The target was a SnoaL-like domain-containing protein from Actinomycetes.

Target sequence: MRADDVNDIVKATHTYARGLDLHDPKEAASAFTKDGVWDATAVGLKRFEGEADLIAFFEADAAAVDKQCHIITNHIIDFDDDDRAHGTNYVYAEGEMRNGGAIKAIALNKDVYVRTEDGWKIAERIIEPLTTPQMEGFEV

Starting minibinder sequence: HPRTPEENYRIAQEIAEYLREKARQFAAGEISHRELRRAIRRMVPVGGEMSPAPKIFLLLLADAYEGDPEKAAELINEQLDAFVATQERLARQ

All structures and changes in binding described here were predicted by computation, not measured in the laboratory.

The binder mutant Ile56Leu + Phe57Ser altered neighbors in helix 3. Ile56 had rested against target Ile103, Met135 and Phe138, and Phe57 against the target's Leu45, Phe48 and Phe57. The pair was predicted to be neutral for binding, so the starting design remained the baseline. Leu56 lost target Phe138, while Ser57 kept Leu45 and hydrogen-bonded to the target's Gly44 backbone, perhaps offsetting the lost aromatic packing.

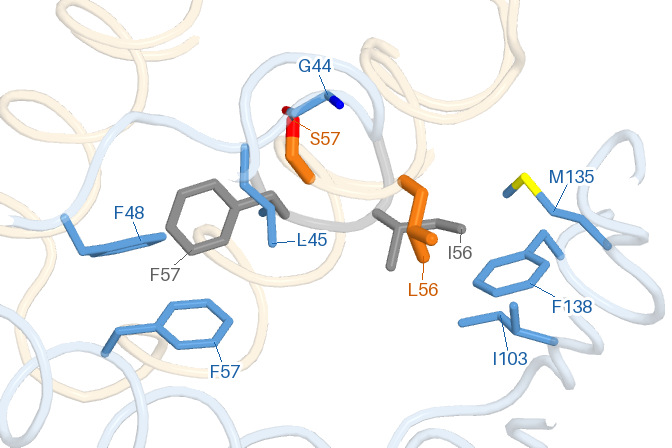
Ile56Leu + Phe57Ser beside target Leu45, Phe57 and Met135, with old side chains gray, new ones orange and target residues blue. These views use one predicted model apiece and draw its polar contacts as dashes; the text counts only contacts that most of the models share.

Leu59Met + Leu60Ile replaced one leucine that touched target Phe138 and another that touched Ala60, Asp61 and Ala64. Calculations indicated that the pair strongly favored complex formation, and it became the baseline. Both new side chains reached target Met97, and Ile60 no longer met Asp61. Better nonpolar packing was a likely cause, though neither mutation was tested alone.

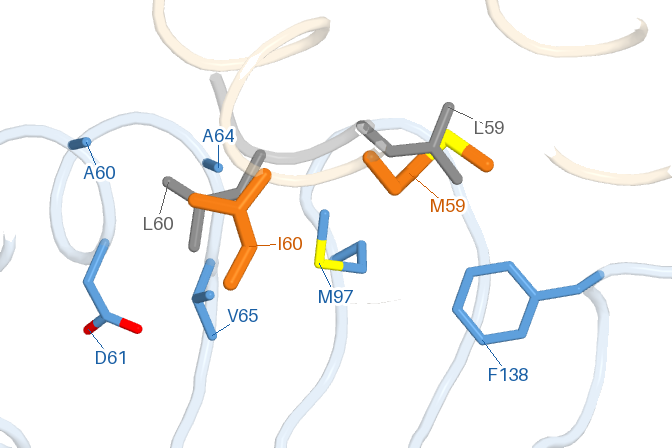
Leu59Met + Leu60Ile with target Ala60, Ala64, Met97 and Phe138.

Ile60Gln changed the binder residue now lying against target Ala60, Ala64 and Met97. Predicted target engagement was greatly reduced, and isoleucine was retained. Of those partners, glutamine kept only Ala64, and binder Arg37 lost its hydrogen bonds to the target backbone. A polar amide was probably a poor match for this hydrophobic patch.

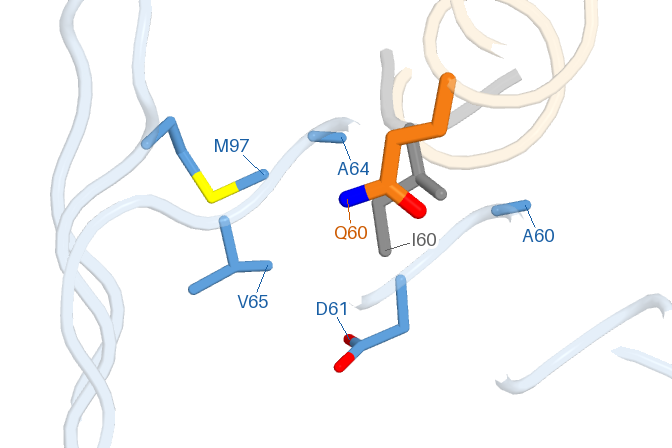
Ile60Gln with target Ala60, Ala64 and Met97.

In Met50Ile + Phe57Tyr + Ala64Trp, the methionine had contacted target Val43, Pro129 and Pro133, the phenylalanine the patch around target Leu45, and the alanine target Ala60. In silico this looked like a major downgrade, and it was discarded. No reliable binding arrangement emerged. Tryptophan may have crowded the target helix, but the three effects could not be separated.

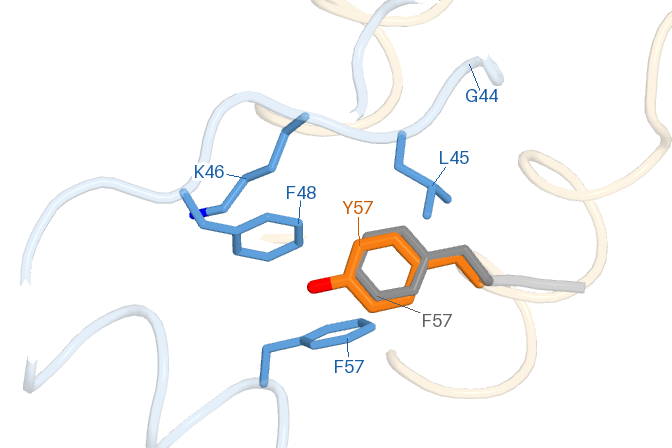
Phe57Tyr with target Leu45, Phe48 and Phe57.

Arg38Glu + Asp63Glu changed an arginine without a steady partner and an aspartate that touched target Ala64 and Met97 and hydrogen-bonded to Asn99. The mutant was expected to bind far worse and was dropped. Glu38 found no partner and Glu63 kept only the hydrogen bond, while the binder shifted and its Arg37 left target Asn99 and Gly100. Either the longer acid or the charge reversal could have displaced it.

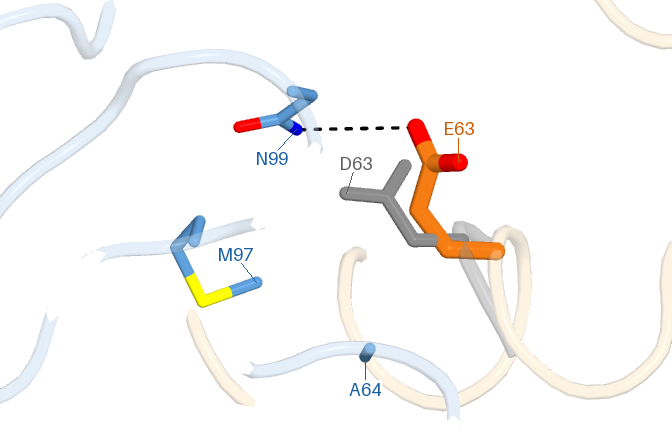
Asp63Glu with target Ala64, Met97 and Asn99.

Arg37Glu + Tyr65Phe replaced the arginine bonded to the backbone of target Asn99 and Gly100, and a tyrosine that grazed target Ala60. Predicted affinity stayed about level, leaving the baseline unchanged. Glu37 hydrogen-bonded to Asn99, and Phe65 remained peripheral. Binder Arg41 took over the backbone bonds, which may have masked the cost of losing Arg37.

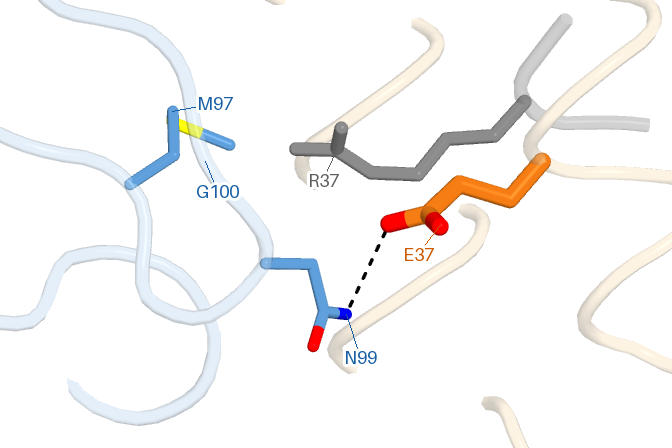
Arg37Glu with target Asn99 and Gly100.

Ala64Ile + Gln79Phe enlarged the alanine facing target Ala60 and a helix 4 glutamine that skimmed target Gly44, Leu45 and Lys46. The combination was computed to be highly unfavorable for binding and was not kept. The binder could no longer be placed with confidence. This echoed the mutant containing Ala64Trp and hinted at limited room there, although neither isolated that position.

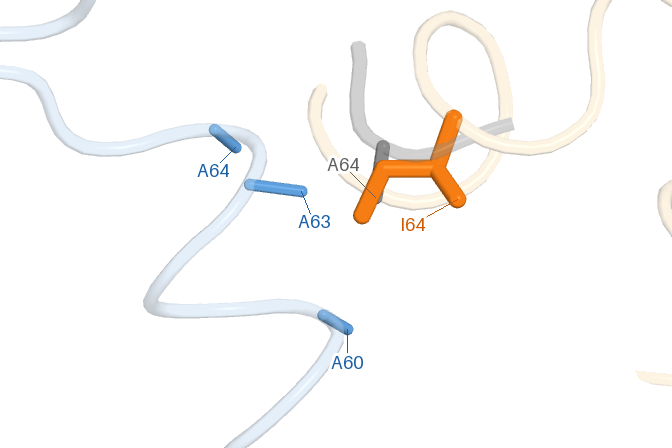
Ala64Ile with target Ala60, Ala63 and Ala64.

Arg37His + Pro52Phe altered the arginine holding target Asn99 and Gly100 and a proline lying against target Met135. By calculation, the pair disfavored complex formation, and the baseline stood. Phe52 still met Met135, but His37 only brushed Asn99. Histidine was plausibly too short to reproduce the backbone bonds, though the bulk of Phe52 may also have mattered.

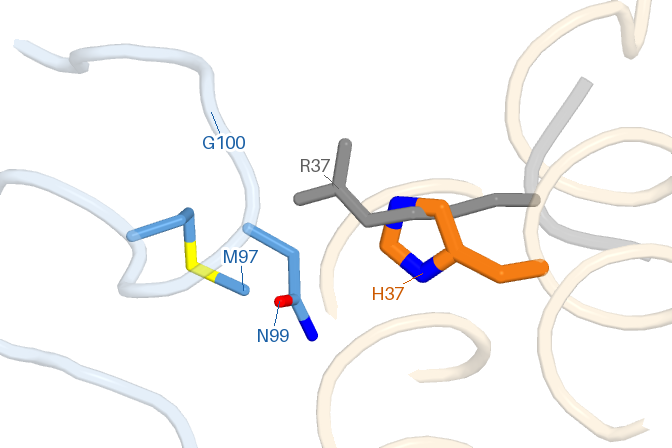
Arg37His with target Met97, Asn99 and Gly100.

Arg37His + Met50Arg + Phe57Val combined the same histidine with changes to the residues covering target Val43 and Leu45. Modelled engagement dropped far below the baseline, and the mutant was set aside. Without a dependable bound structure, no new contacts could explain the result. Disturbing three parts of the interface together may have been too much.

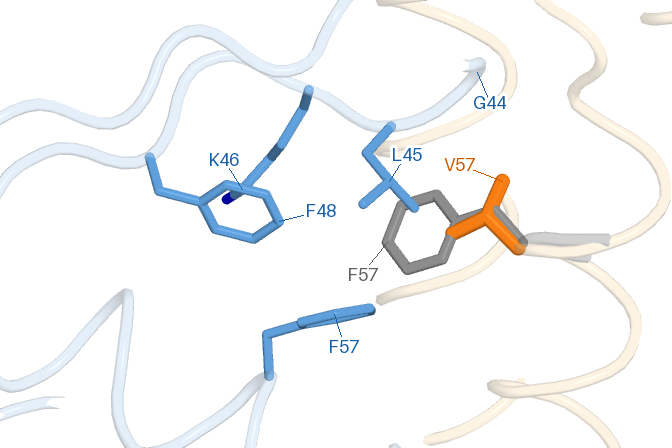
Phe57Val with target Leu45, Phe48 and Phe57.

Tyr65Val removed a binder ring that made only glancing contact with target Ala60. Computationally it looked like a severe downgrade, so tyrosine stayed. The complex had no well-defined geometry, which the loss of so slight a contact did not explain. Since phenylalanine had been tolerated, the ring may have supported the binder's own fold; valine also tends to suit helices poorly.

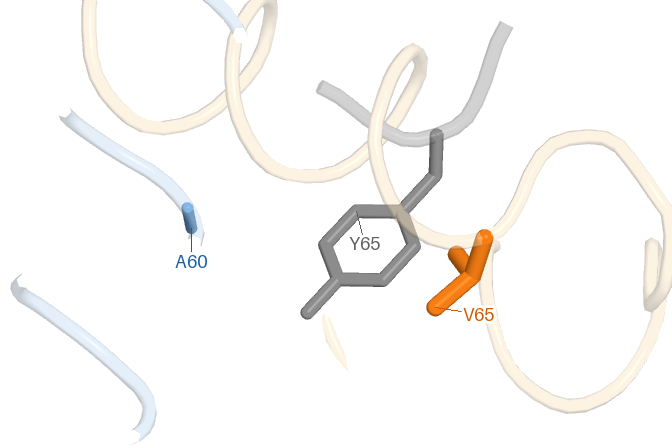
Tyr65Val with target Ala60.

Arg41Val shortened a helix 2 residue that lay against target Phe138 and Val140. The mutant was predicted to bind better and became the baseline. Val41 kept the Phe138 contact, and binder Glu66 gained a hydrogen bond to target Asn99. A compact hydrophobic group probably suited the aromatic ring without the cost of restraining a long, charged side chain.

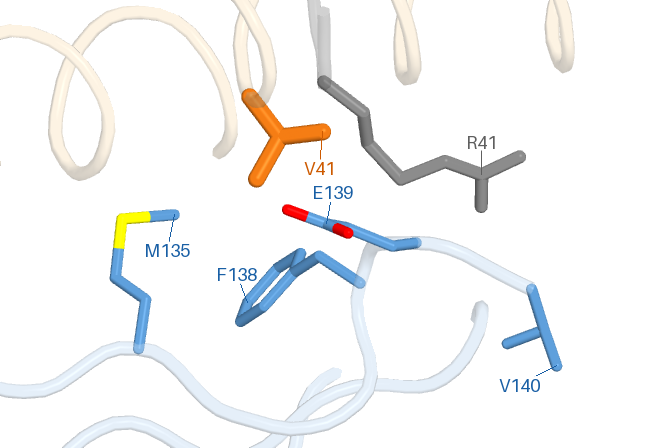
Arg41Val with target Phe138 and Val140.

Asp63Gln + Glu66Gly removed two acids, the first nestled against target Ala64, Met97 and Asn99, the second hydrogen-bonded to Asn99. Computed affinity fell steeply, and both acids were retained. Gln63 bonded to Asn99 but lost Met97, Gly66 had no steady partner, and binder Arg37 lost its backbone bonds. As with glutamate, a longer residue at binder position 63 may have unsettled this polar cluster.

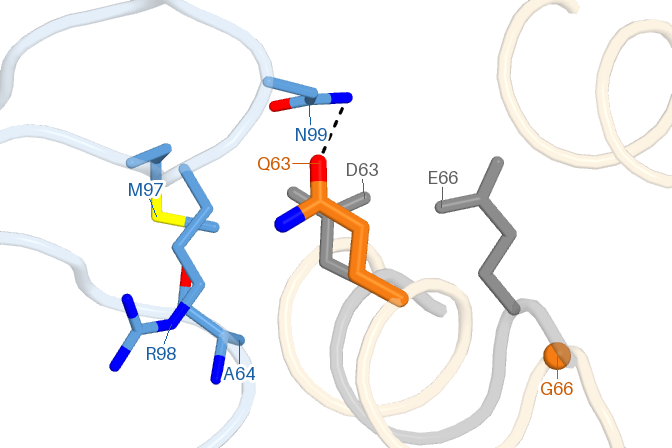
Asp63Gln + Glu66Gly with target Ala64, Met97 and Asn99.

Asp63Trp + Gln79Ile changed the same aspartate and a glutamine then bonded to the backbone of target Leu45. The pair was predicted to be very unfavorable for binding and was rejected. Trp63 made only marginal contacts, binder Arg37 again lost its hold, and Ile79 touched target Leu45 and Lys46 without a hydrogen bond. The nonpolar replacements apparently could not make up for the lost polar interactions.

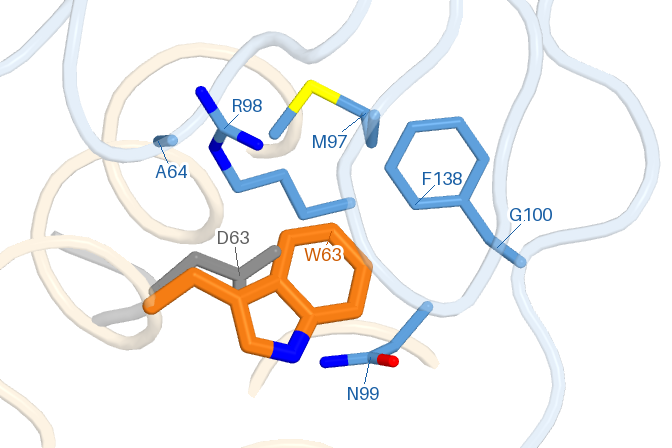
Asp63Trp with target Ala64, Met97, Arg98 and Asn99.

Pro54Tyr + Tyr65Leu replaced a proline resting on target Gly44 and the tyrosine near target Ala60. Calculations indicated that this disfavored complex formation, and it was not carried forward. Tyr54 gained no new partner, Leu65 had no steady contact, and binder Gln79 lost its bond to target Leu45. The result fitted a structural role for the ring at binder position 65 without proving one.

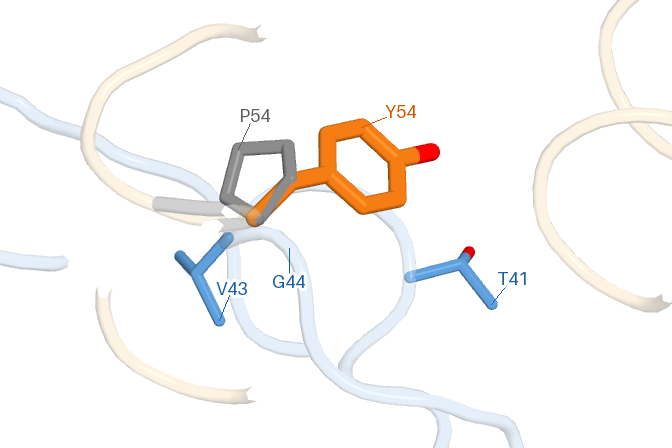
Pro54Tyr with target Thr41, Val43 and Gly44.

In Pro52Ile + Phe57Gln + Met59Leu, the proline had touched target Thr132, Pro133 and Met135, the phenylalanine target Leu45, Phe48 and Phe57, and the methionine target Phe138. Predicted engagement improved, making this the baseline. Ile52 kept Pro133 and Met135, Gln57 lost only Phe48, and the restored Leu59 kept Phe138. Binder Glu49 gained a hydrogen bond to target Thr132. Removing proline may have let helix 3 settle better, but no single mutation could be credited.

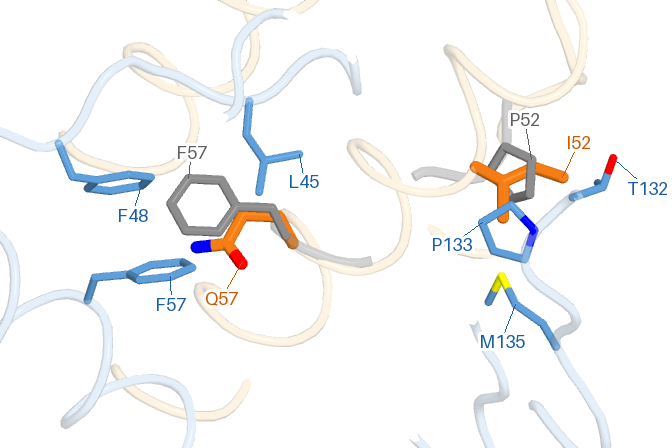
Pro52Ile + Phe57Gln with target Leu45, Phe57, Pro133 and Met135.

Arg37Leu + Glu66His replaced the arginine bonded to target Asn99 and Gly100 and a glutamate that now scarcely reached Asn99. In silico the mutant looked like a large step down, and the baseline held. Leu37 touched target Val140 instead, His66 had no steady contact, and binder Val41 lost its packing. Leucine's inability to form side-chain hydrogen bonds was a likely contributor.

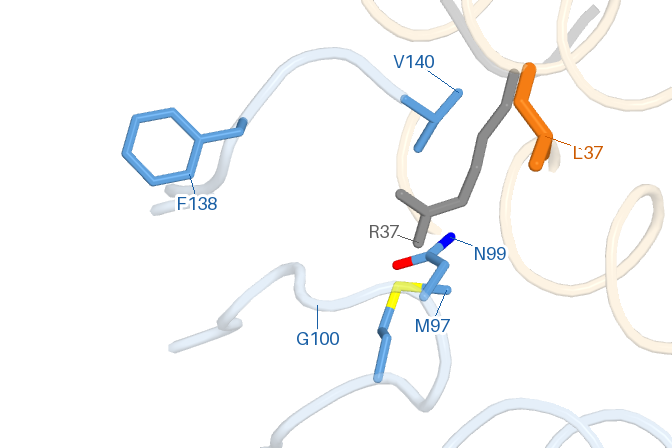
Arg37Leu with target Asn99, Gly100 and Val140.

Met50Ala + Glu66Leu trimmed a methionine lying on target Val43 and replaced the same peripheral glutamate. The mutant was expected to bind about as well as the baseline and was not adopted. Ala50 only skimmed target Ala42, Val43 and Gly44, and Leu66 grazed target Asn99. Neither original side chain seemed essential in this setting.

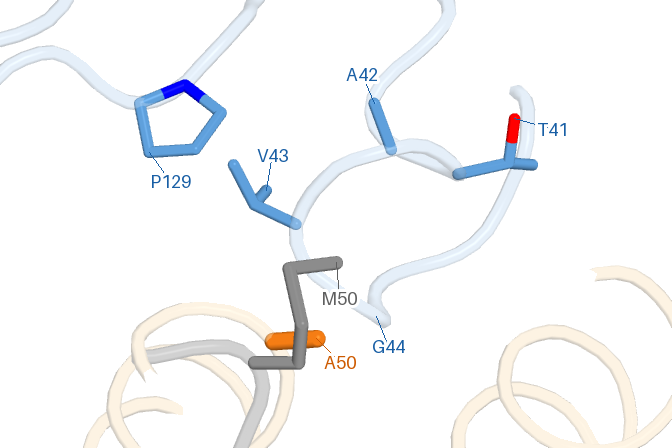
Met50Ala with target Ala42, Val43 and Gly44.

His1Met + Lys55Ala changed the binder's first residue, which had no steady target contact, and a lysine against target Met135. Predicted affinity rose, and both mutations entered the baseline. Met1 remained unengaged and Ala55 hardly reached Met135, but binder Leu59 gained target Met97, and binder Phe83 formed a backbone-to-backbone hydrogen bond with target Gly44. Removing lysine may have eased the fit, although its effect was not isolated.

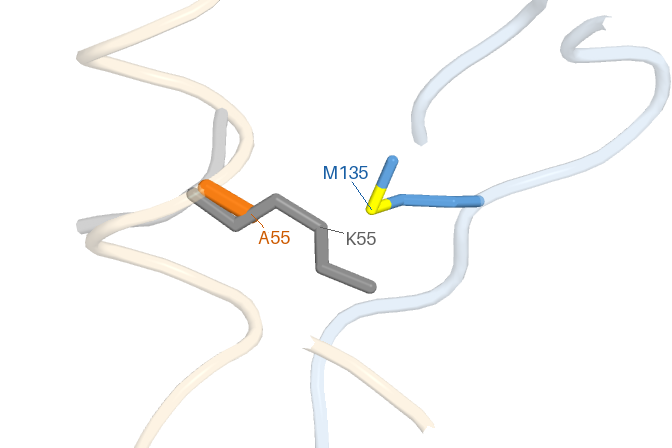
Lys55Ala with target Met135.

Glu78Trp + Ala82Trp replaced a glutamate salt-bridged to target Lys46 and an alanine against target Leu45 and Lys46. The pair was computed to be unfavorable for binding and was discarded. Trp82 extended onto target Thr41 and Arg47, while Trp78 merely brushed Lys46. The added packing probably failed to repay the lost charge pairing.

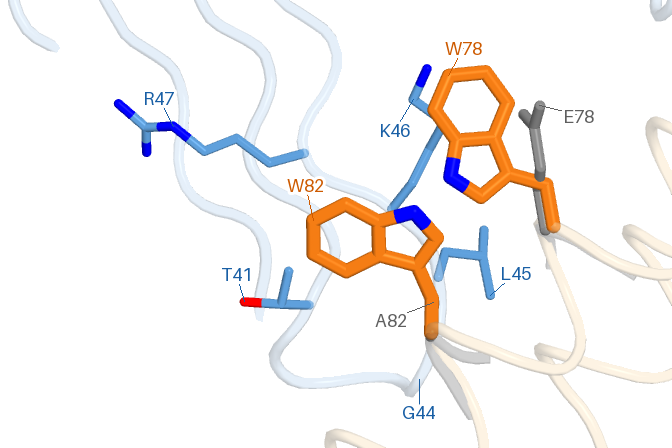
Glu78Trp + Ala82Trp with target Thr41, Leu45, Lys46 and Arg47.

The best design overall carried His1Met + Arg41Val + Pro52Ile + Lys55Ala + Phe57Gln + Leu60Ile. It was predicted to bind far better than the start, with a confidently modelled interface.

Final sequence: MPRTPEENYRIAQEIAEYLREKARQFAAGEISHRELRRAIVRMVPVGGEMSIAPAIQLLILADAYEGDPEKAAELINEQLDAFVATQERLARQ

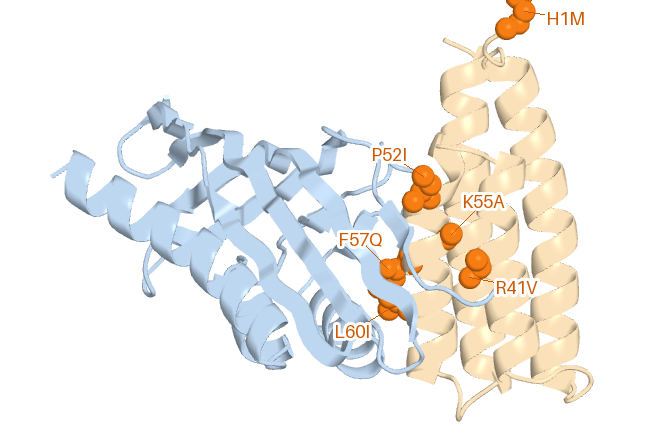
The whole final complex, with the target pale blue, the binder pale orange and side chains that differ from the start as orange spheres.

Taken together, the predictions favored moderately sized aliphatic side chains on the target's hydrophobic surface. Binder Ile60 covered target Ala60, Ala64 and Val65, binder Val41 and Leu59 met target Phe138, and binder Ile52 and Ile56 met target Met135. Single mutations supported isoleucine over glutamine at position 60 and valine over arginine at 41. Binder position 57 did not require a ring, and alanine sufficed at 55.

Around this core, the predictions favored polar partners of suitable length: binder Arg37 and Asp63 at the target's Asn99 loop, Glu78 opposite target Lys46, and Gln79 along the target backbone near Gly44. They also favored an aromatic residue at binder position 65, despite its slight contact. Designs fared worse in the calculations when they lengthened Asp63, enlarged binder Ala64, put histidine or leucine at 37, or traded the polar contacts of helix 4 for hydrophobic bulk, though these cautions all rested on combined mutations.